The target was a bacterial cold shock domain-containing protein.

Target sequence: MAERVKGRVKWFSRVKGYGFIQPDGEGAEDVFVHYSAIVGEGFRNLDEGERVEFTIEDSPKGPQAANVVKLQE

Starting minibinder: QNYEKLSDYELINVALFEADQYRKALKEGKANGLFSEKDAERIRRIHRRFKKEGKLTERQRKFLLLFIRLTQ

Modelled complex:
Amino acid sequence: MAERVKGRVKWFSRVKGYGFIQPDGEGAEDVFVHYSAIVGEGFRNLDEGERVEFTIEDSPKGPQAANVVKLQE
Amino acid sequence: QNYEKLSDYELINVALFEADQYRKALKEGKANGLFSEKDAERIRRIHRRFKKEGKLTERQRKFLLLFIRLTQ
């Protein structure tokens, strides 16, 4: 199982459908997220500051968020 | 979205995504014609340089910003 990481949405453009998540932890590198990586029912978008859980997948373009789940805290 | 405020890291990641979307549009005949596959390859080359150098030049940032703006 891929390790689940928690973080906060740094910013997300609803028009373009992408943005960045800042993983928890000092010095953690921000991770690109596209709306297609968001799991669940409802609108596939994110709000700035929103708590999320996700995995980080390597790609030729660098790390990207996958299986992004909104956390209700 | 104010792309000019993005860090070098954020800017190149956004540009790579937009380049992939543009390449798809080229294959489907839906691209605006302002850029070509060579421009998408230039962005990938900029990314490789960024991974080695840790920063973008002013000229690279201007190109990436132009590409993003004109391919929306």

All structures and binding outcomes here were predicted computationally, and none was measured experimentally.

## Design 1: E18→P

The binder's E18, in helix 1, formed a salt bridge with target K16 and lay against target Y18, hydrogen-bonding to it. The predicted takeaway for E18→P was that binding deteriorated sharply. The variant could not be placed reliably on the target. Proline removes the carboxylate and the backbone NH, so it probably both erased the polar contacts and distorted the helix.

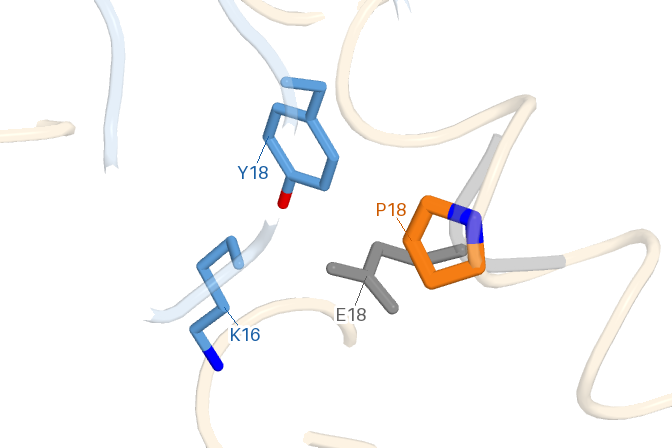
E18→P beside target K16 and Y18, with the old side chain in gray, the new in orange and target residues in blue. Throughout, dashed lines are the polar contacts of just the one model drawn; the description keeps to bonds found in a majority of the models.

## Design 2: E10→Y/F17→I

Both positions lay in the binder's helix 1. E10 paired with target K10, hydrogen-bonded to W11 and touched F20, close to the like-charged D30. F17 rested against target Y18, F32 and H34. Given E10→Y/F17→I, the binder was expected to bind far worse. No dependable binding mode emerged. Losing either the charge pair or the aromatic ring might have been responsible.

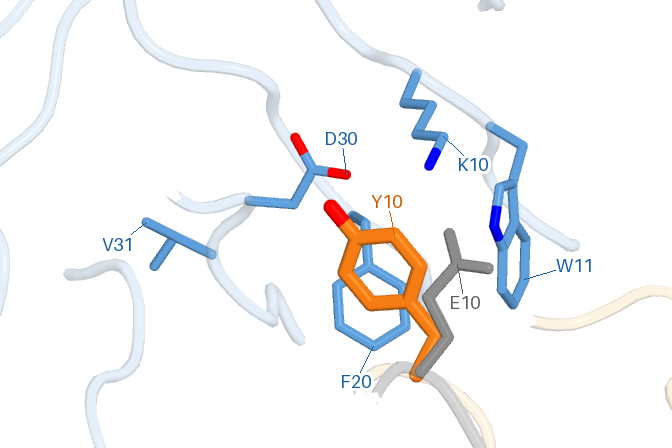
E10→Y laid onto the earlier design's pose, with target K10, W11, F20, D30 and V31.

## Design 3: Q1→L/F17→T

The binder's Q1, in the N-terminal loop, touched target W11, while F17 covered target Y18, F32 and H34. By the model's reckoning, Q1→L/F17→T was a much weaker binder than the parent. L1 still met W11, but T17 did not reach H34. Binder Y3 lost its hydrogen bond to target Y18 and binder V14 left target F20, although binder H47 gained a hydrogen bond to the target's K61 backbone. Threonine was plausibly too small for this aromatic patch, but its effect was not isolated.

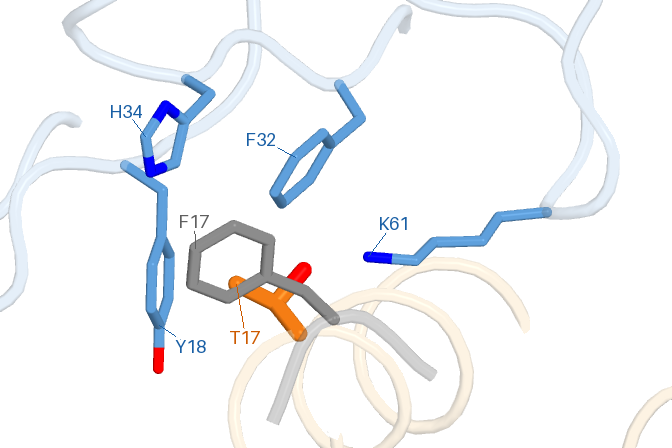
F17→T with target Y18, F32, H34 and K61.

## Design 4: Q1→M/Q21→E

Here the binder's Q1, against target W11, changed along with Q21, a helix 1 residue with no lasting target contact. The computed outcome of Q1→M/Q21→E was a more stable complex, and this became the parent. M1 still touched W11 and E21 remained unengaged, so the contacts did not explain the gain. Methionine may suit the indole, or glutamate the nearby lysines, but neither could be credited alone.

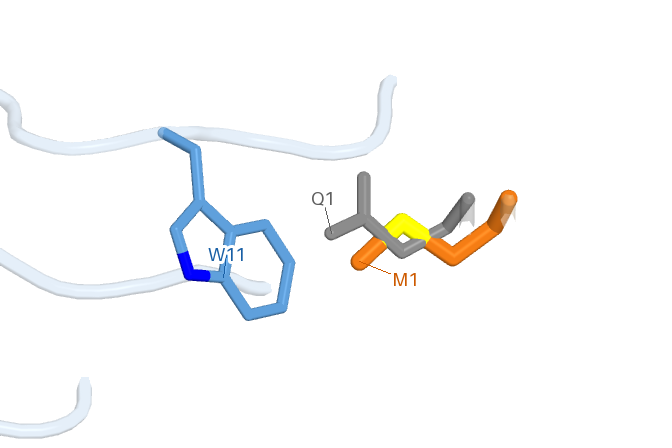
Q1→M beside target W11.

## Design 5: E10→R/L16→A

The binder's E10 held the salt bridge to target K10, and L16, further along helix 1, leaned on target K61. Variant E10→R/L16→A showed a large loss in predicted affinity. Its position on the target was uncertain. Arginine would bring positive charge toward K10 and alanine would give the lysine chain of K61 less cover, so both could have contributed.

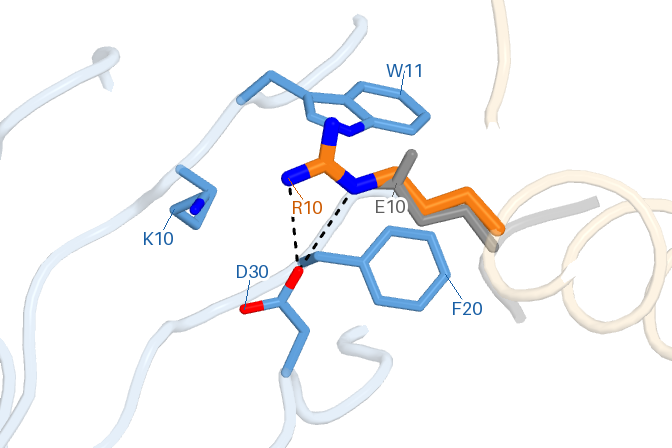
E10→R with target K10, W11, F20 and D30.

## Design 6: N13→F

The binder's N13, in helix 1, touched only target F20. For N13→F, the takeaway was that predicted binding held about steady, and the parent was retained. F13 reached target F20, F32, K61, G62 and Q64, while binder D20 lost its close packing with K61. There was evidently room here, but added nonpolar contact alone seemed to buy little.

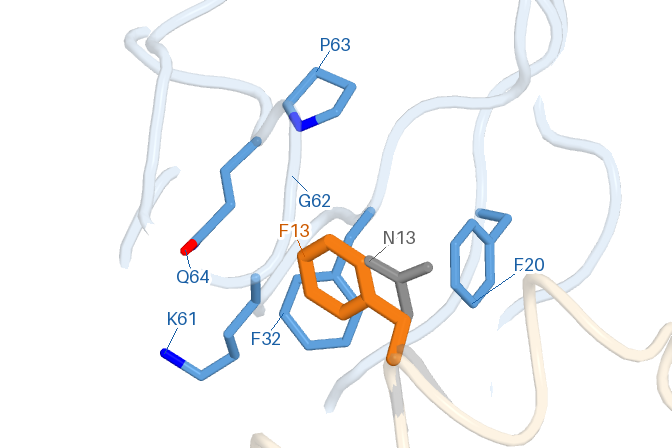
N13→F among target F20, F32, K61, G62, P63 and Q64.

## Design 7: M1→F/D20→W

The binder's M1 touched target W11, and D20, in helix 1, lay against target K61 and formed a salt bridge with it. With M1→F/D20→W, the binder was predicted to bind much worse. F1 stayed on W11. W20 contacted target P60 and K61, but the salt bridge was gone and H47, in the binder's helix 2, lost touch with K61. The missing charge pair was a likely cause, though F1 may have shared the blame.

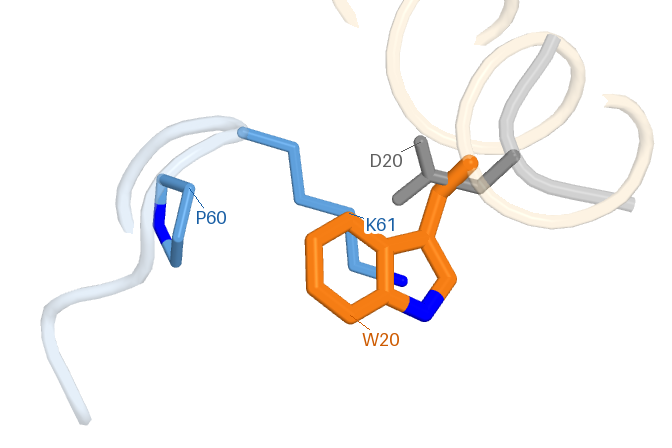
D20→W beside target P60 and K61.

## Design 8: E10→F

This time the binder's E10, which engaged target K10, W11 and F20, changed alone. The model rated E10→F a far weaker binder than the parent. It found no convincing docked arrangement. Phenylalanine can neither pair with K10 nor accept a conventional hydrogen bond from W11, and those interactions apparently outweighed any repulsion between E10 and target D30.

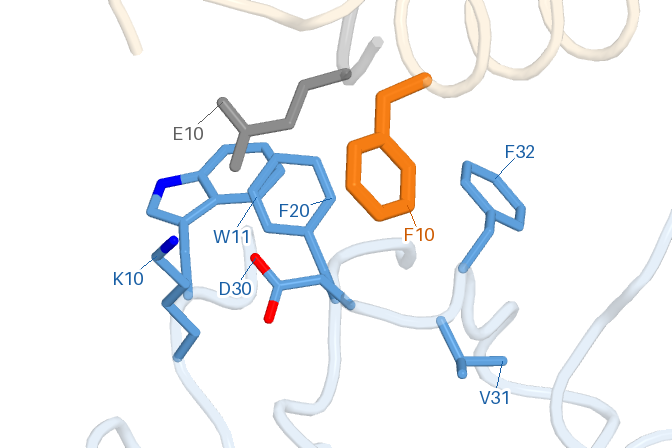
E10→F with target K10, W11, F20, D30, V31 and F32.

## Design 9: L6→Y

The binder's L6, in the loop before helix 1, rested on target W11. The modelled outcome of L6→Y was a strongly destabilized complex. Y6 still touched W11, and the contacts offered no explanation. Perhaps the larger, flatter side chain fitted less well between the loop and the indole.

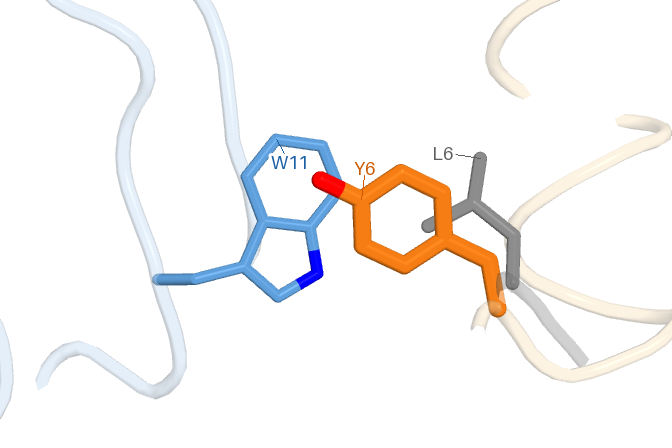
L6→Y beside target W11.

## Design 10: N13→R

The binder's N13 still had target F20 as its only contact. Variant N13→R registered a gain in predicted affinity and became the parent. R13 lay along target F20, F32 and K61 and hydrogen-bonded to Q64 and the K61 backbone, while binder D20 kept its salt bridge but no longer packed against K61. Phenylalanine had covered similar ground without benefit, so the hydrogen bonds probably made the difference.

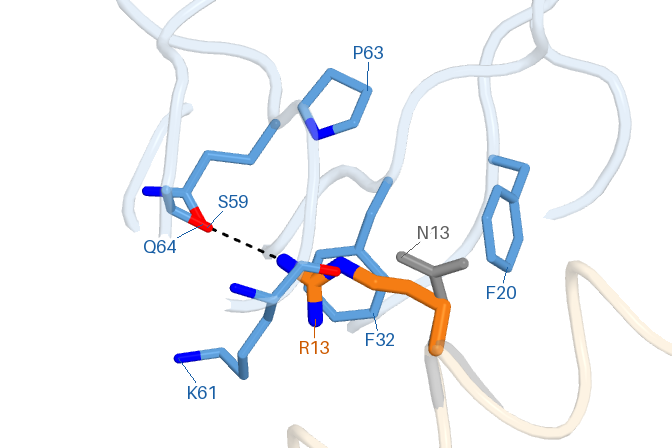
N13→R among target F20, F32, S59, K61, P63 and Q64.

## Design 11: M1→S/E10→R

The binder's M1 and E10 both contacted target W11, and E10 also paired with target K10. The takeaway for M1→S/E10→R was that predicted binding deteriorated. S1 traded W11 for a hydrogen bond to target S13. R10 kept target F20 and formed a salt bridge with D30, but lost K10 and W11. Binder Y3 settled against target W11 and Y18, and binder R13 came near the like charge of K61. The D30 pairing seemed a poor exchange, although S1 confounded the comparison.

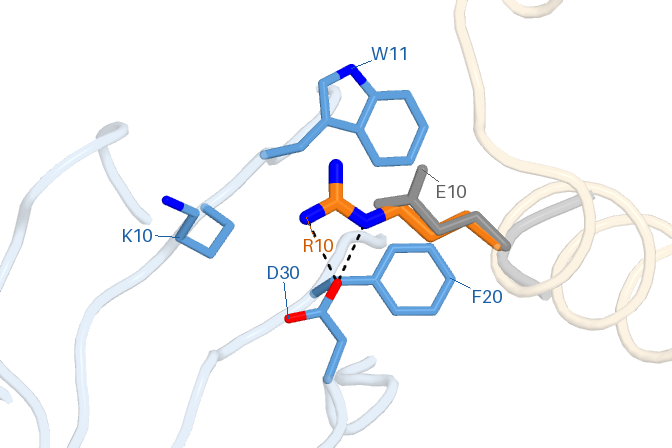
E10→R with target K10, W11, F20 and D30.

## Design 12: V14→H

The binder's V14, in helix 1, sat against target Y18 and F20. Carrying V14→H, the binder was expected to bind far worse. The prediction did not settle on a trustworthy complex. A larger, polar imidazole was probably hard to accommodate where a compact hydrophobe had met the aromatic rings.

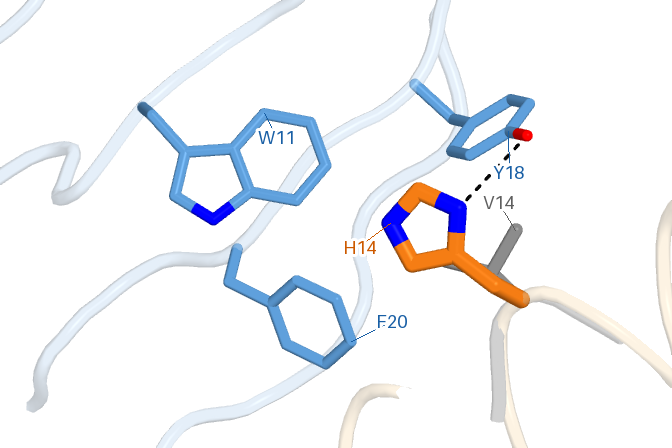
V14→H with target W11, Y18 and F20.

## Design 13: L16→W/Q72→W

The binder's L16 touched target K61, and its C-terminal Q72 touched target K16. As the model judged it, L16→W/Q72→W was a much weaker binder than the parent. W16 contacted target P60 and K61, binder D20 regained its packing with K61, and W72 only grazed K16. These shifts hardly explained so large a drop, and either tryptophan might have been too bulky.

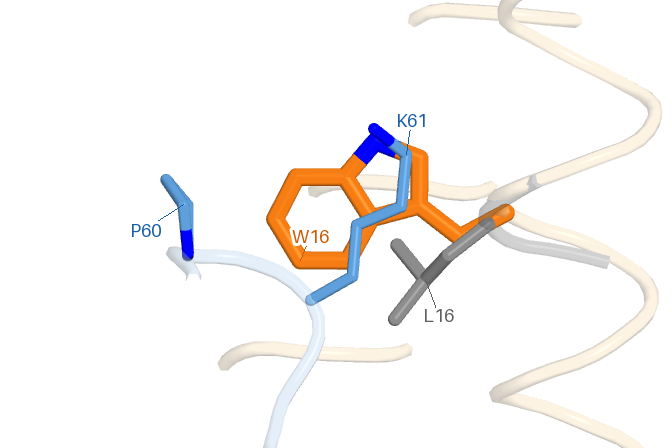
L16→W beside target P60 and K61.

## Design 14: Y9→F/F17→M

The binder's Y9, in helix 1, touched target F20, E29 and D30 and hydrogen-bonded to the D30 backbone. F17 lay on target Y18, F32 and H34. The predicted outcome of Y9→F/F17→M was a less stable complex. F9 lost the hydrogen bond and E29, whereas M17 kept the same neighbours. Binder Y3 lost its hydrogen bond to target Y18, and binder D20 moved against target K61. The missing hydroxyl, the missing ring at 17, or both could have mattered.

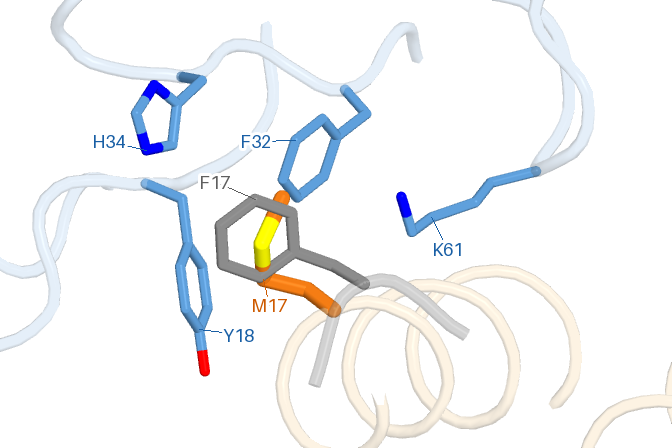
F17→M with target Y18, F32, H34 and K61.

## Design 15: M1→R

The binder's M1 lay against target W11. Variant M1→R showed essentially no change in computed affinity, and the parent stayed. R1 also rested on W11, suggesting that another long, flexible side chain could serve at this terminus despite its charge.

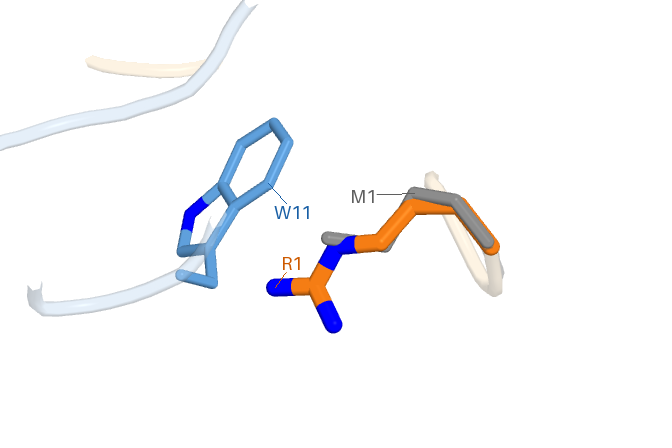
M1→R beside target W11.

## Design 16: E18→K

In this parent, the binder's E18 touched and hydrogen-bonded to target Y18, though its earlier salt bridge to K16 was absent. The takeaway for E18→K was that modelled binding declined. K18 scarcely brushed Y18, while binder D20 gained packing with target K61. Lysine should preserve the helix better than proline, but it cannot accept a hydrogen bond from the tyrosine hydroxyl, which probably accounted for the loss.

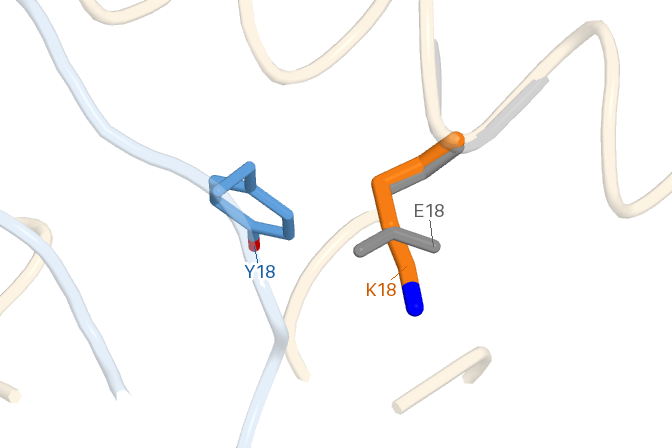
E18→K beside target Y18.

## Design 17: M1→F/Y9→R

The binder's M1 touched target W11, while Y9 spanned target F20, E29 and D30. Given M1→F/Y9→R, the binder was predicted to bind worse. F1 retained W11. R9 formed a salt bridge with E29 but gave up F20 and D30, including the backbone hydrogen bond. The new charge pair apparently did not compensate, though F1 could also have contributed.

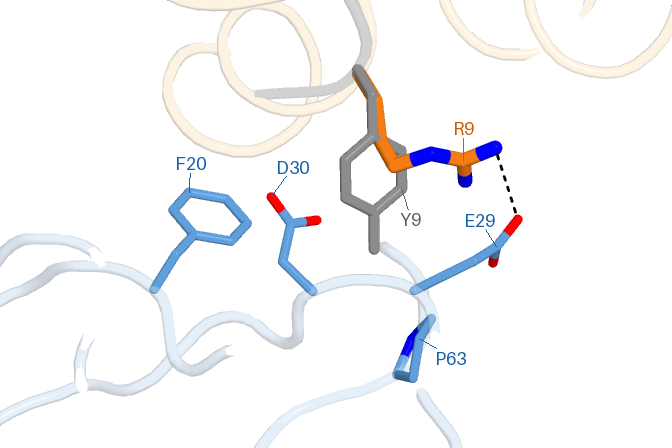
Y9→R with target F20, E29, D30 and P63.

## The final design

The best overall was design 10, carrying Q1→M/N13→R/Q21→E. It was predicted to bind far better than the starting minibinder, with a confidently modelled interface.

Final sequence: MNYEKLSDYELIRVALFEADEYRKALKEGKANGLFSEKDAERIRRIHRRFKKEGKLTERQRKFLLLFIRLTQ

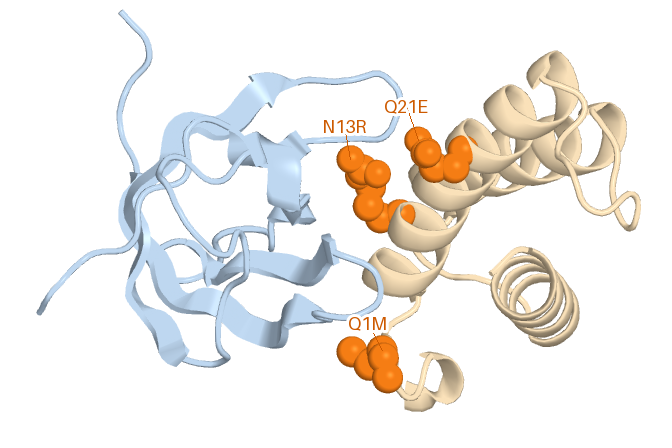
The whole final complex, with the target in pale blue, the binder in pale orange and side chains that differ from the start as orange spheres.

## What this target wants

The predictions favored a helix laid across the target's aromatic strand residues, W11, Y18, F20, F32 and H34, and secured by polar contacts. The clearest preferences, from single substitutions, were for leucine at binder position 6 against W11, a compact hydrophobe at 14 against Y18 and F20, glutamate at 10 for K10 and W11, and glutamate at 18 for Y18. Position 13 favored arginine, long enough to cover F20 and F32 and able to hydrogen-bond to Q64 and the K61 backbone.

Paired substitutions gave weaker support for keeping the binder's Y9 against the target's D30 backbone, F17 on the aromatic patch, and L16 and D20 beside target K61. Binder position 1 accepted methionine or arginine.

The predictions disfavored proline in helix 1, replacing the interface acids with bases or aromatics, and enlarging binder positions 6 or 14. Extra bulk brought a predicted gain only at position 13, and only when it also supplied hydrogen bonds.